User: The target is a bacterial transcriptional coactivator p15 (PC4) C-terminal domain-containing protein.

Target sequence: MRFEFERSATEKLVIEDTEYKGRELVTLRIYFLADNEEWLPTKKGVTFKREQLEEVLAALTKIKNGG

Starting nanobody, numbered sequentially: EVQLVESGGGLVQPGGSLRLSCAASGVTGFPIETGWFRQAPGKGREFVATHRGETSGGRTNYADSVKGRFTISRDNAGNSVYLQMNSLRAEDTAVYYCLFIELSERNYDDLEYYWGQGTQVTVSS

All structures and binding outcomes here are computed predictions, not measurements.

Pick the word for the T50S, L103E variant's binding: stronger or weaker?

Expert: Much weaker, by prediction. In the starting binder, Thr50 in CDR2 hydrogen-bonds to and rests against target Glu38, while Leu103 in CDR3 only grazes target Thr27, Arg29 and Thr47. The variant cannot be placed reliably on the target, and neither change can be singled out. The starting sequence remains the working design.

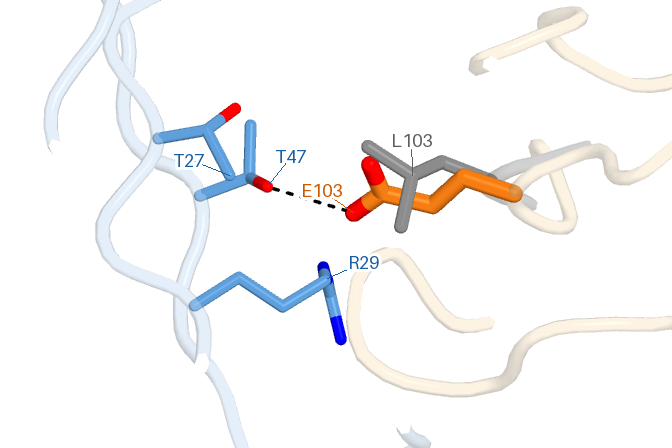
L103E near target Thr27, Arg29 and Thr47, with the old side chain gray, the new one orange and target residues blue. Throughout, dashed lines are the polar contacts of just the one model drawn; the discussion ignores those that don't recur across predictions.

User: Is binding impaired by L103S with Y113N?

Expert: Yes, it is predicted to be impaired, so neither is kept. Besides shortening binder Leu103, this replaces CDR3's Tyr113, which hydrogen-bonds to the backbone of target Pro41. Asparagine may be too short to reach, but there is no dependable model of the complex to check.

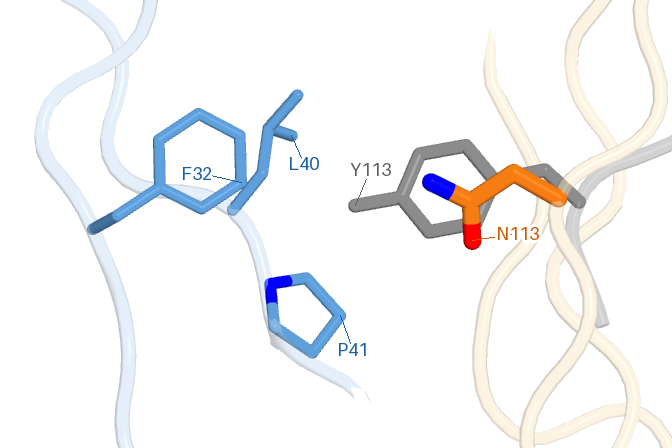
Y113N near target Phe32, Leu40 and Pro41.

User: What happens to binding in the R52H, D109S variant?

Expert: It is expected to go up. In CDR2, Arg52 forms a salt bridge with target Glu16 but sits near the positive target Arg2. His52 hydrogen-bonds to both and still lies against target Tyr31, plausibly easing repulsion. In CDR3, Ser109 keeps aspartate's contacts with target Val46 and the Thr47 backbone, adding a backbone hydrogen bond to target Arg29. Both changes enter the working design.

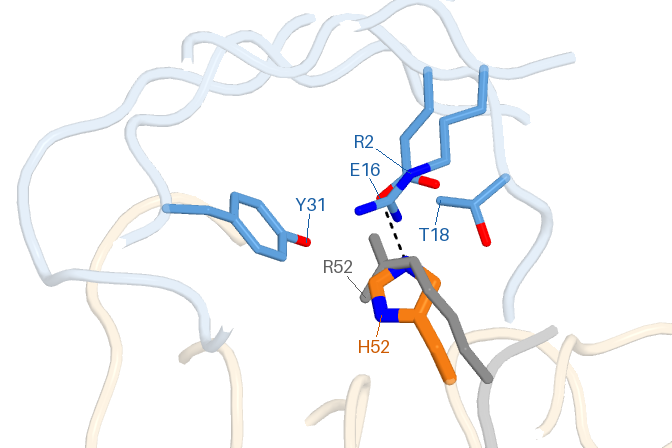
R52H among target Arg2, Glu16, Thr18 and Tyr31.

User: Should F30S with H52R be avoided?

Expert: Yes, predicted binding drops sharply. CDR1's Phe30 leans on target Tyr20, and serine offers far less surface, while arginine at binder position 52 could restore the repulsion with target Arg2. Both explanations are inferences, since the variant finds no convincing placement.

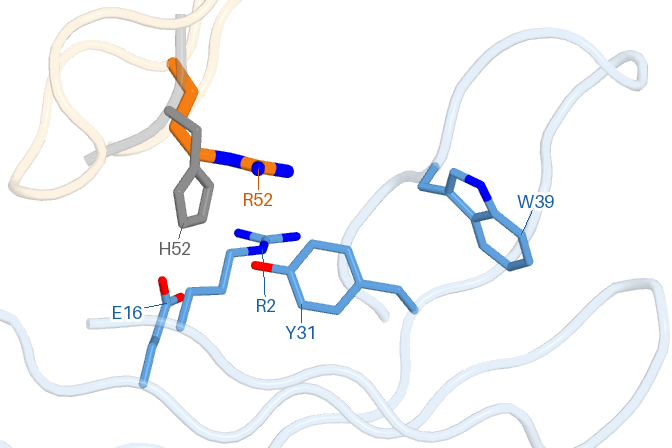
H52R near target Arg2, Glu16, Tyr31 and Trp39.

User: How would F30L, S109Y, L111G and Y113I change the interaction with the target?

Expert: They are predicted to weaken it greatly, leaving no reliable bound arrangement. In CDR3, glycine removes the Leu111 side chain that touches target Arg29 and Pro41 through Lys43, and Ile113 lacks tyrosine's hydroxyl for bonding to target Pro41. The binder's contacts with target Tyr20 and Val46 could also shift at positions 30 and 109, so the cause is unresolved.

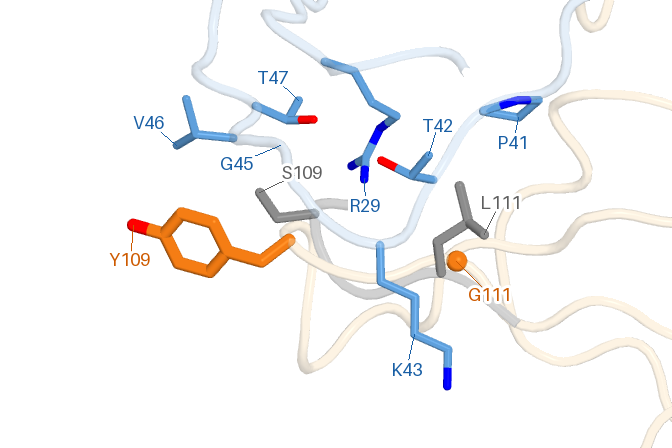
S109Y and L111G, laid onto the earlier design's pose, near target Arg29, Pro41, Lys43 and Val46.

User: Stronger or weaker: which describes binding with S109L alone?

Expert: Far weaker, in the prediction. Binder Ser109 hydrogen-bonds with target Arg29 and the Thr47 backbone and nestles against Val46, whereas leucine merely touches Thr47. Binder His52 also loses its bond to target Glu16. Position 109 seems to need a compact polar side chain, and serine stays.

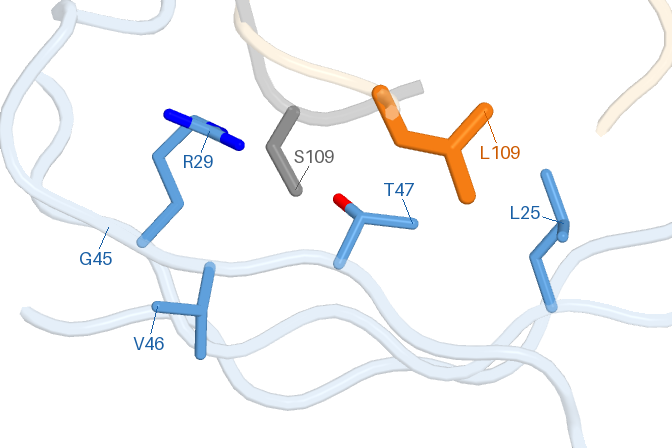
S109L beside target Arg29, Val46 and Thr47.

User: Is binding impaired by L111Y with Y113F?

Expert: Yes, modelled binding is severely impaired, and no trustworthy complex emerges. Tyrosine may be too bulky where binder Leu111 meets target Arg29 and Pro41, and binder Phe113 has no hydroxyl for the target's backbone. Either could matter, and both are dropped.

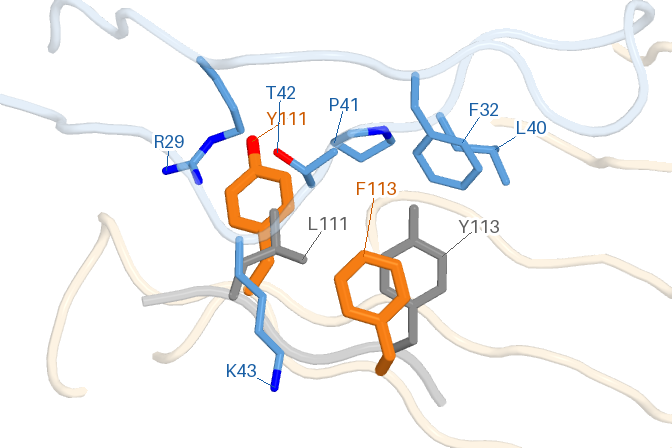
L111Y and Y113F near target Arg29, Leu40, Pro41 and Lys43.

User: What happens to binding in the Y108L variant?

Expert: It is predicted to rise. CDR3's Tyr108 contacts target Tyr20, Arg23, Leu25 and Thr47. Leucine gives up Arg23, including a hydrogen bond, but keeps the other packing and the backbone bond to Thr47. A smaller nonpolar side chain may fit this patch better, though no new contact explains the gain. Y108L joins the working design.

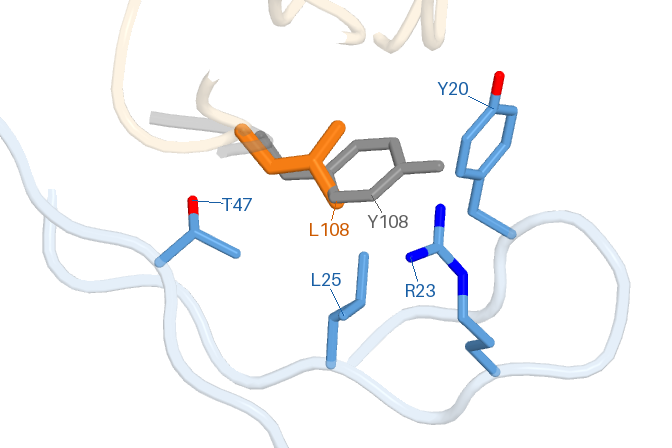
Y108L among target Tyr20, Arg23, Leu25 and Thr47.

User: Should R59Y with S109H be avoided?

Expert: Yes, computed binding falls steeply, and the local contacts do not explain why. CDR2's Tyr59 replaces a like-charge approach to target Arg2 with a hydrogen bond and packing, and binder His109 retains serine's contacts. Elsewhere, framework Asn61 loses its bond to the backbone of target Glu37, which may contribute.

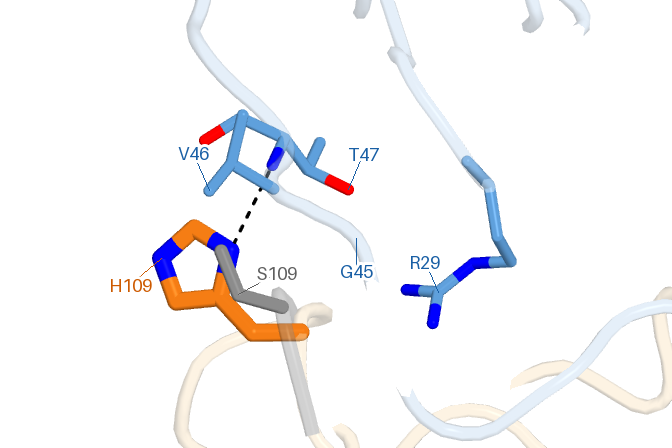
S109H beside target Arg29, Gly45, Val46 and Thr47.

User: How would F30W, T50S, I101T and L103F alter the interaction?

Expert: They would weaken it markedly, according to the prediction. The binder's side chains grow at position 30, against target Thr18 and Tyr20, and at 103, near target Arg29 and Thr47. They shrink at 50, against target Glu38, and at 101 in CDR3, against target Pro41. Without a credible bound structure, crowding and lost packing cannot be told apart.

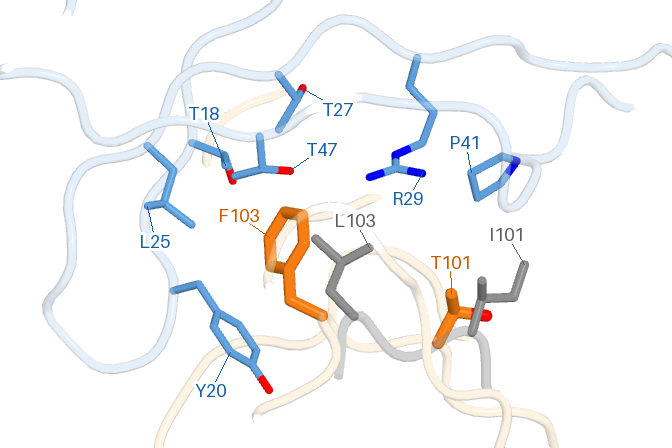
L103F and I101T near target Thr27, Arg29, Pro41 and Thr47.

User: Pick the word for binding with E33I, H52R, S104D and E112N: stronger or weaker?

Expert: Weaker, as modelled. CDR1's Ile33 keeps glutamate's packing on target Leu40 and Pro41 without its charge near Glu38. However, binder Arg52 again approaches target Arg2, and trades Glu16 and Tyr31 for a Glu38 salt bridge and a bond to the Trp39 backbone. In CDR3, Asn112 loses glutamate's salt bridge to target Lys43, while position 104 has no lasting contact either way. None is kept.

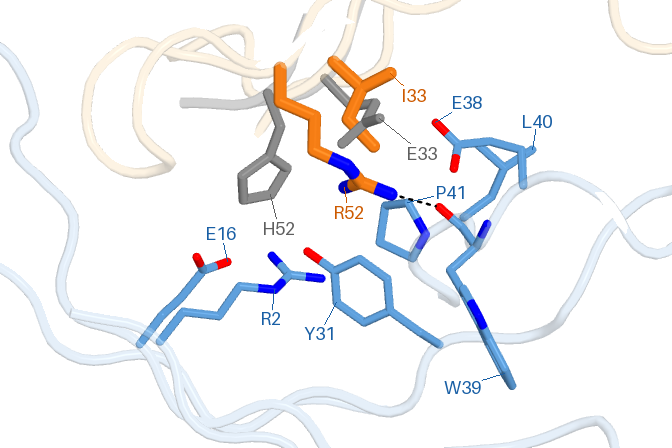
H52R and E33I near target Arg2, Glu38, Trp39, Leu40 and Pro41.

User: Is binding impaired by R106G with L111V?

Expert: Yes, it is expected to suffer, so the pair is left out. CDR3 position 106 has no stable target contact before or after. Binder Val111 still touches target Arg29 and gains a backbone bond to Lys43, but loses leucine's packing along Pro41 through Lys43. Binder Glu33 also leaves target Leu40 and Pro41, so looser packing there may be the cost.

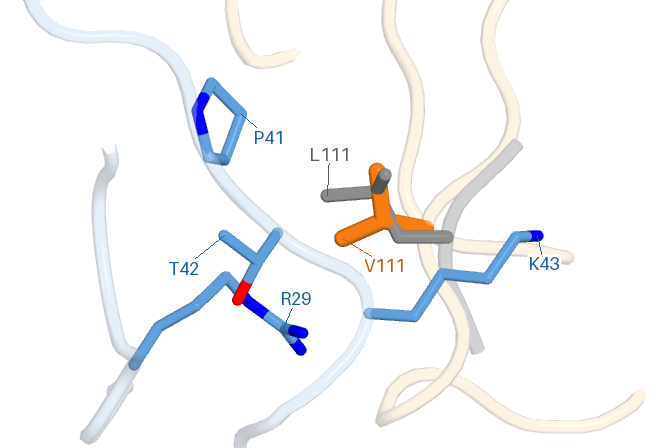
L111V beside target Arg29, Pro41, Thr42 and Lys43.

User: What happens to binding in the G29L variant?

Expert: The prediction is that it goes down. CDR1's Gly29 hydrogen-bonds through its backbone to target Tyr20, while leucine makes no persistent contact. Despite some new contacts elsewhere, binder His52 loses its packing and Glu112 its salt bridge. Glycine may permit a loop shape that leucine disfavors, and it stays.

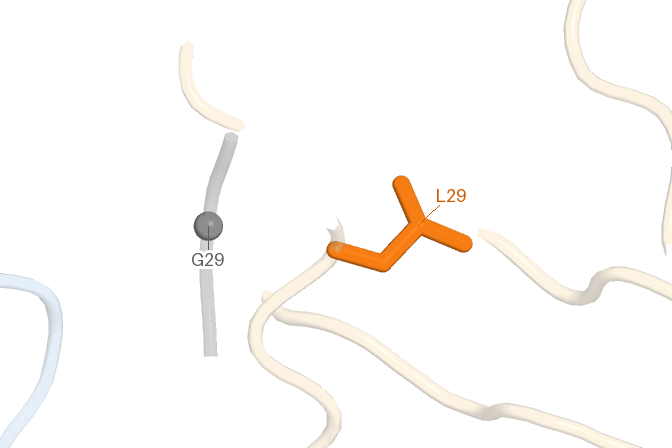
G29L, with the old binder laid onto the new pose and no target residue close enough to draw.

User: Should F30L alone be avoided?

Expert: Not necessarily; it is predicted to be about neutral. Binder Leu30 covers target Thr18 and Tyr20 as phenylalanine does, suggesting that an aromatic ring is optional. Binder Glu105 gains a salt bridge to target Lys21, while binder Gly29 loses its bond to target Tyr20. The working design is unchanged.

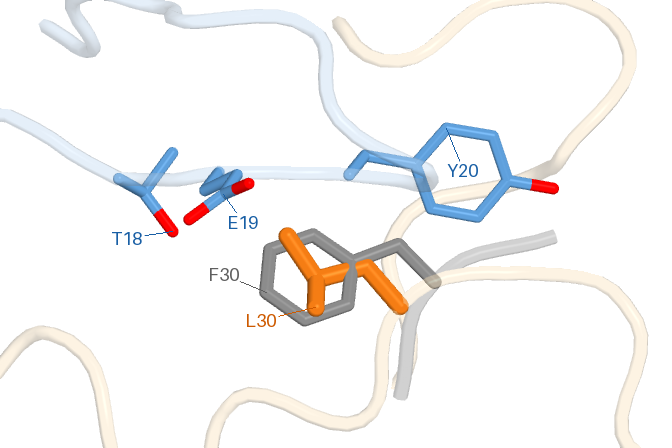
F30L beside target Thr18, Glu19 and Tyr20.

User: How would F30L, E33V, S104P and L111V change the interaction?

Expert: They are predicted to strengthen it, and all four enter the working design. Binder Val33 stays against target Pro41 and gives up Leu40, but removes a negative charge near target Glu38. Binder Val111 holds target Arg29, Pro41 and Thr42, exchanging packing on Lys43 for a backbone hydrogen bond. The binder's Leu30 keeps phenylalanine's contacts, Pro104 makes no steady ones, and His52 switches from target Glu16 to Glu38. Charge relief or a stiffer CDR3 could help, but no single change can be credited.

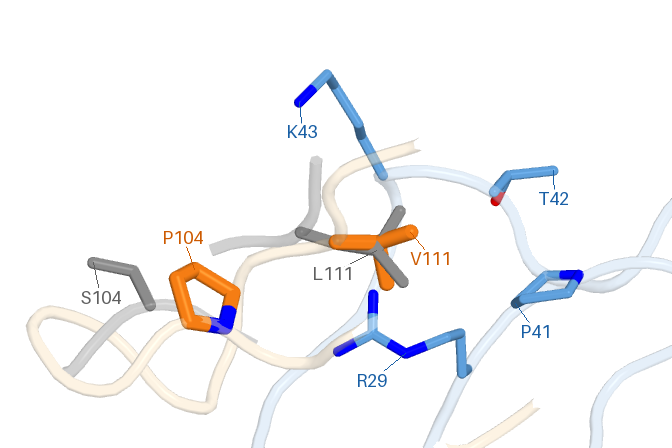
L111V and S104P, with target Arg29, Pro41, Thr42 and Lys43.

User: Is the E112N variant's binding stronger or weaker?

Expert: Neither; it is computed to be about equal. Binder Glu112's salt bridge to target Lys43 becomes a hydrogen bond from asparagine, which apparently serves about as well. The working design keeps glutamate.

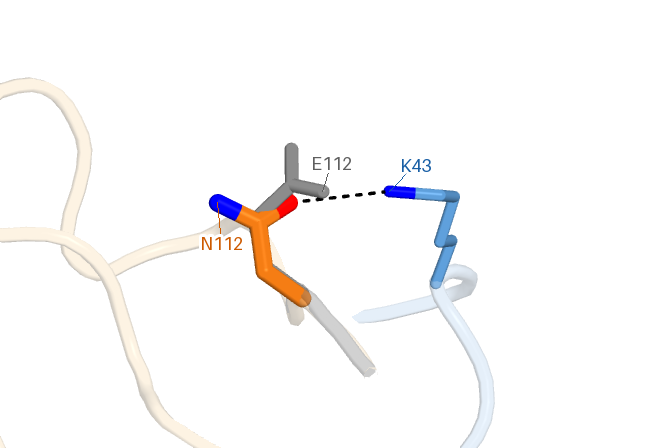
E112N beside target Lys43.

User: Is binding impaired by L30G?

Expert: Yes, predicted binding declines. Binder Leu30 rests on target Thr18 and Tyr20, whereas glycine only brushes Tyr20. New CDR3 contacts with target Tyr20, Arg23 and Leu25 apparently cannot make up for the missing side chain, so leucine stays.

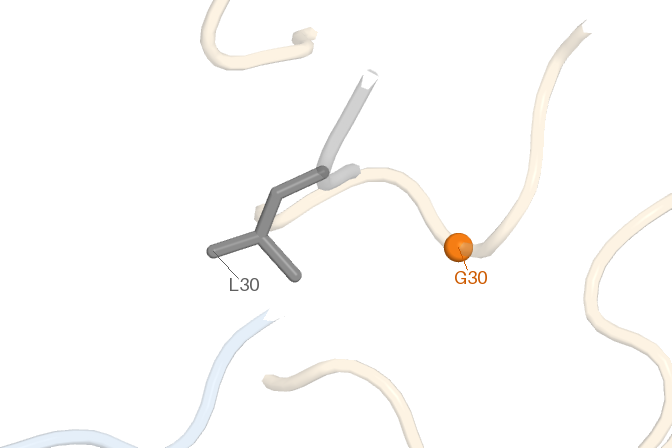
L30G, with the old binder laid onto the new pose and no target residue near enough to show.

User: What happens to binding in the S109D variant?

Expert: It is expected to stay about level, and serine is retained. Binder Asp109 makes the same contacts with target Arg29, Val46 and Thr47, consistent with a site for compact polar residues. This hints that R52H matters more than D109S in their joint gain, although the surrounding sequence now differs.

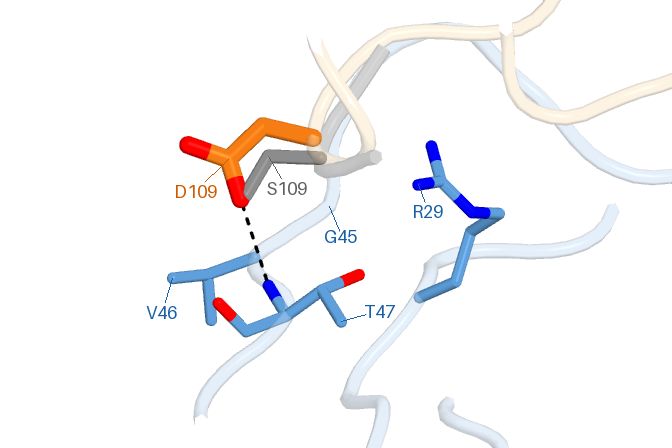
S109D beside target Arg29, Gly45, Val46 and Thr47.

User: Which design comes out best overall?

Expert: The working design with F30L, E33V, R52H, S104P, Y108L, D109S and L111V. Its predicted binding is far better than the starting nanobody's, with moderate confidence in the modelled interface.

Final sequence: EVQLVESGGGLVQPGGSLRLSCAASGVTGLPIVTGWFRQAPGKGREFVATHHGETSGGRTNYADSVKGRFTISRDNAGNSVYLQMNSLRAEDTAVYYCLFIELPERNLSDVEYYWGQGTQVTVSS

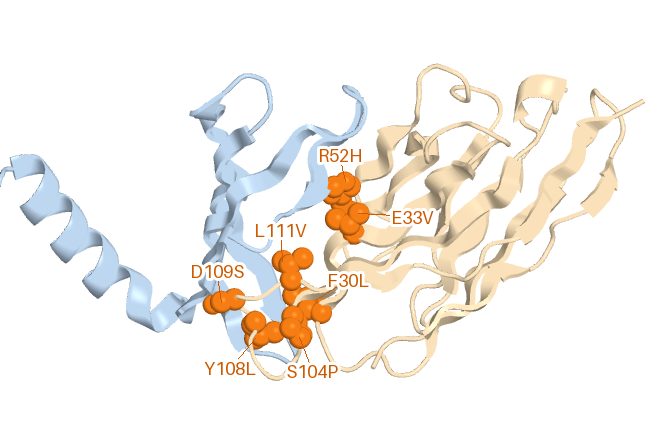
The final complex, with the target pale blue, the binder pale orange and side chains that differ from the start as orange spheres.

User: What does this target want from a binder?

Expert: The predictions favor a CDR3 that combines modest side chains with backbone hydrogen bonds. Binder position 108 does better with leucine than tyrosine against target Tyr20 and Thr47. Binder position 109 suits serine or aspartate beside target Arg29, Val46 and Thr47. Leucine there is very costly, and variants containing histidine or tyrosine also fare badly.

Around target Pro41, the best design uses aliphatic residues at binder positions 32, 33, 101 and 111, plus a hydrogen bond from Tyr113. Every variant replacing that tyrosine loses ground, though always with other changes. Binder Val111 appears in both a gain and a loss, so its own effect is uncertain. Binder position 112 can meet target Lys43 with glutamate or asparagine.

In CDR1, the predictions favor glycine over leucine at 29, and leucine or phenylalanine at 30 to cover target Thr18 and Tyr20. The binder's Phe47, Thr50 and Asn61 hold the target's acidic stretch from Asp35 to Glu38 in both the starting and final designs. Histidine looks preferable to arginine at binder position 52, though that change is never isolated.

Overall, the predictions argue against bulk at binder position 109, stripping the side chain at 30 and, more tentatively, placing like charges beside target Arg2 or Glu38.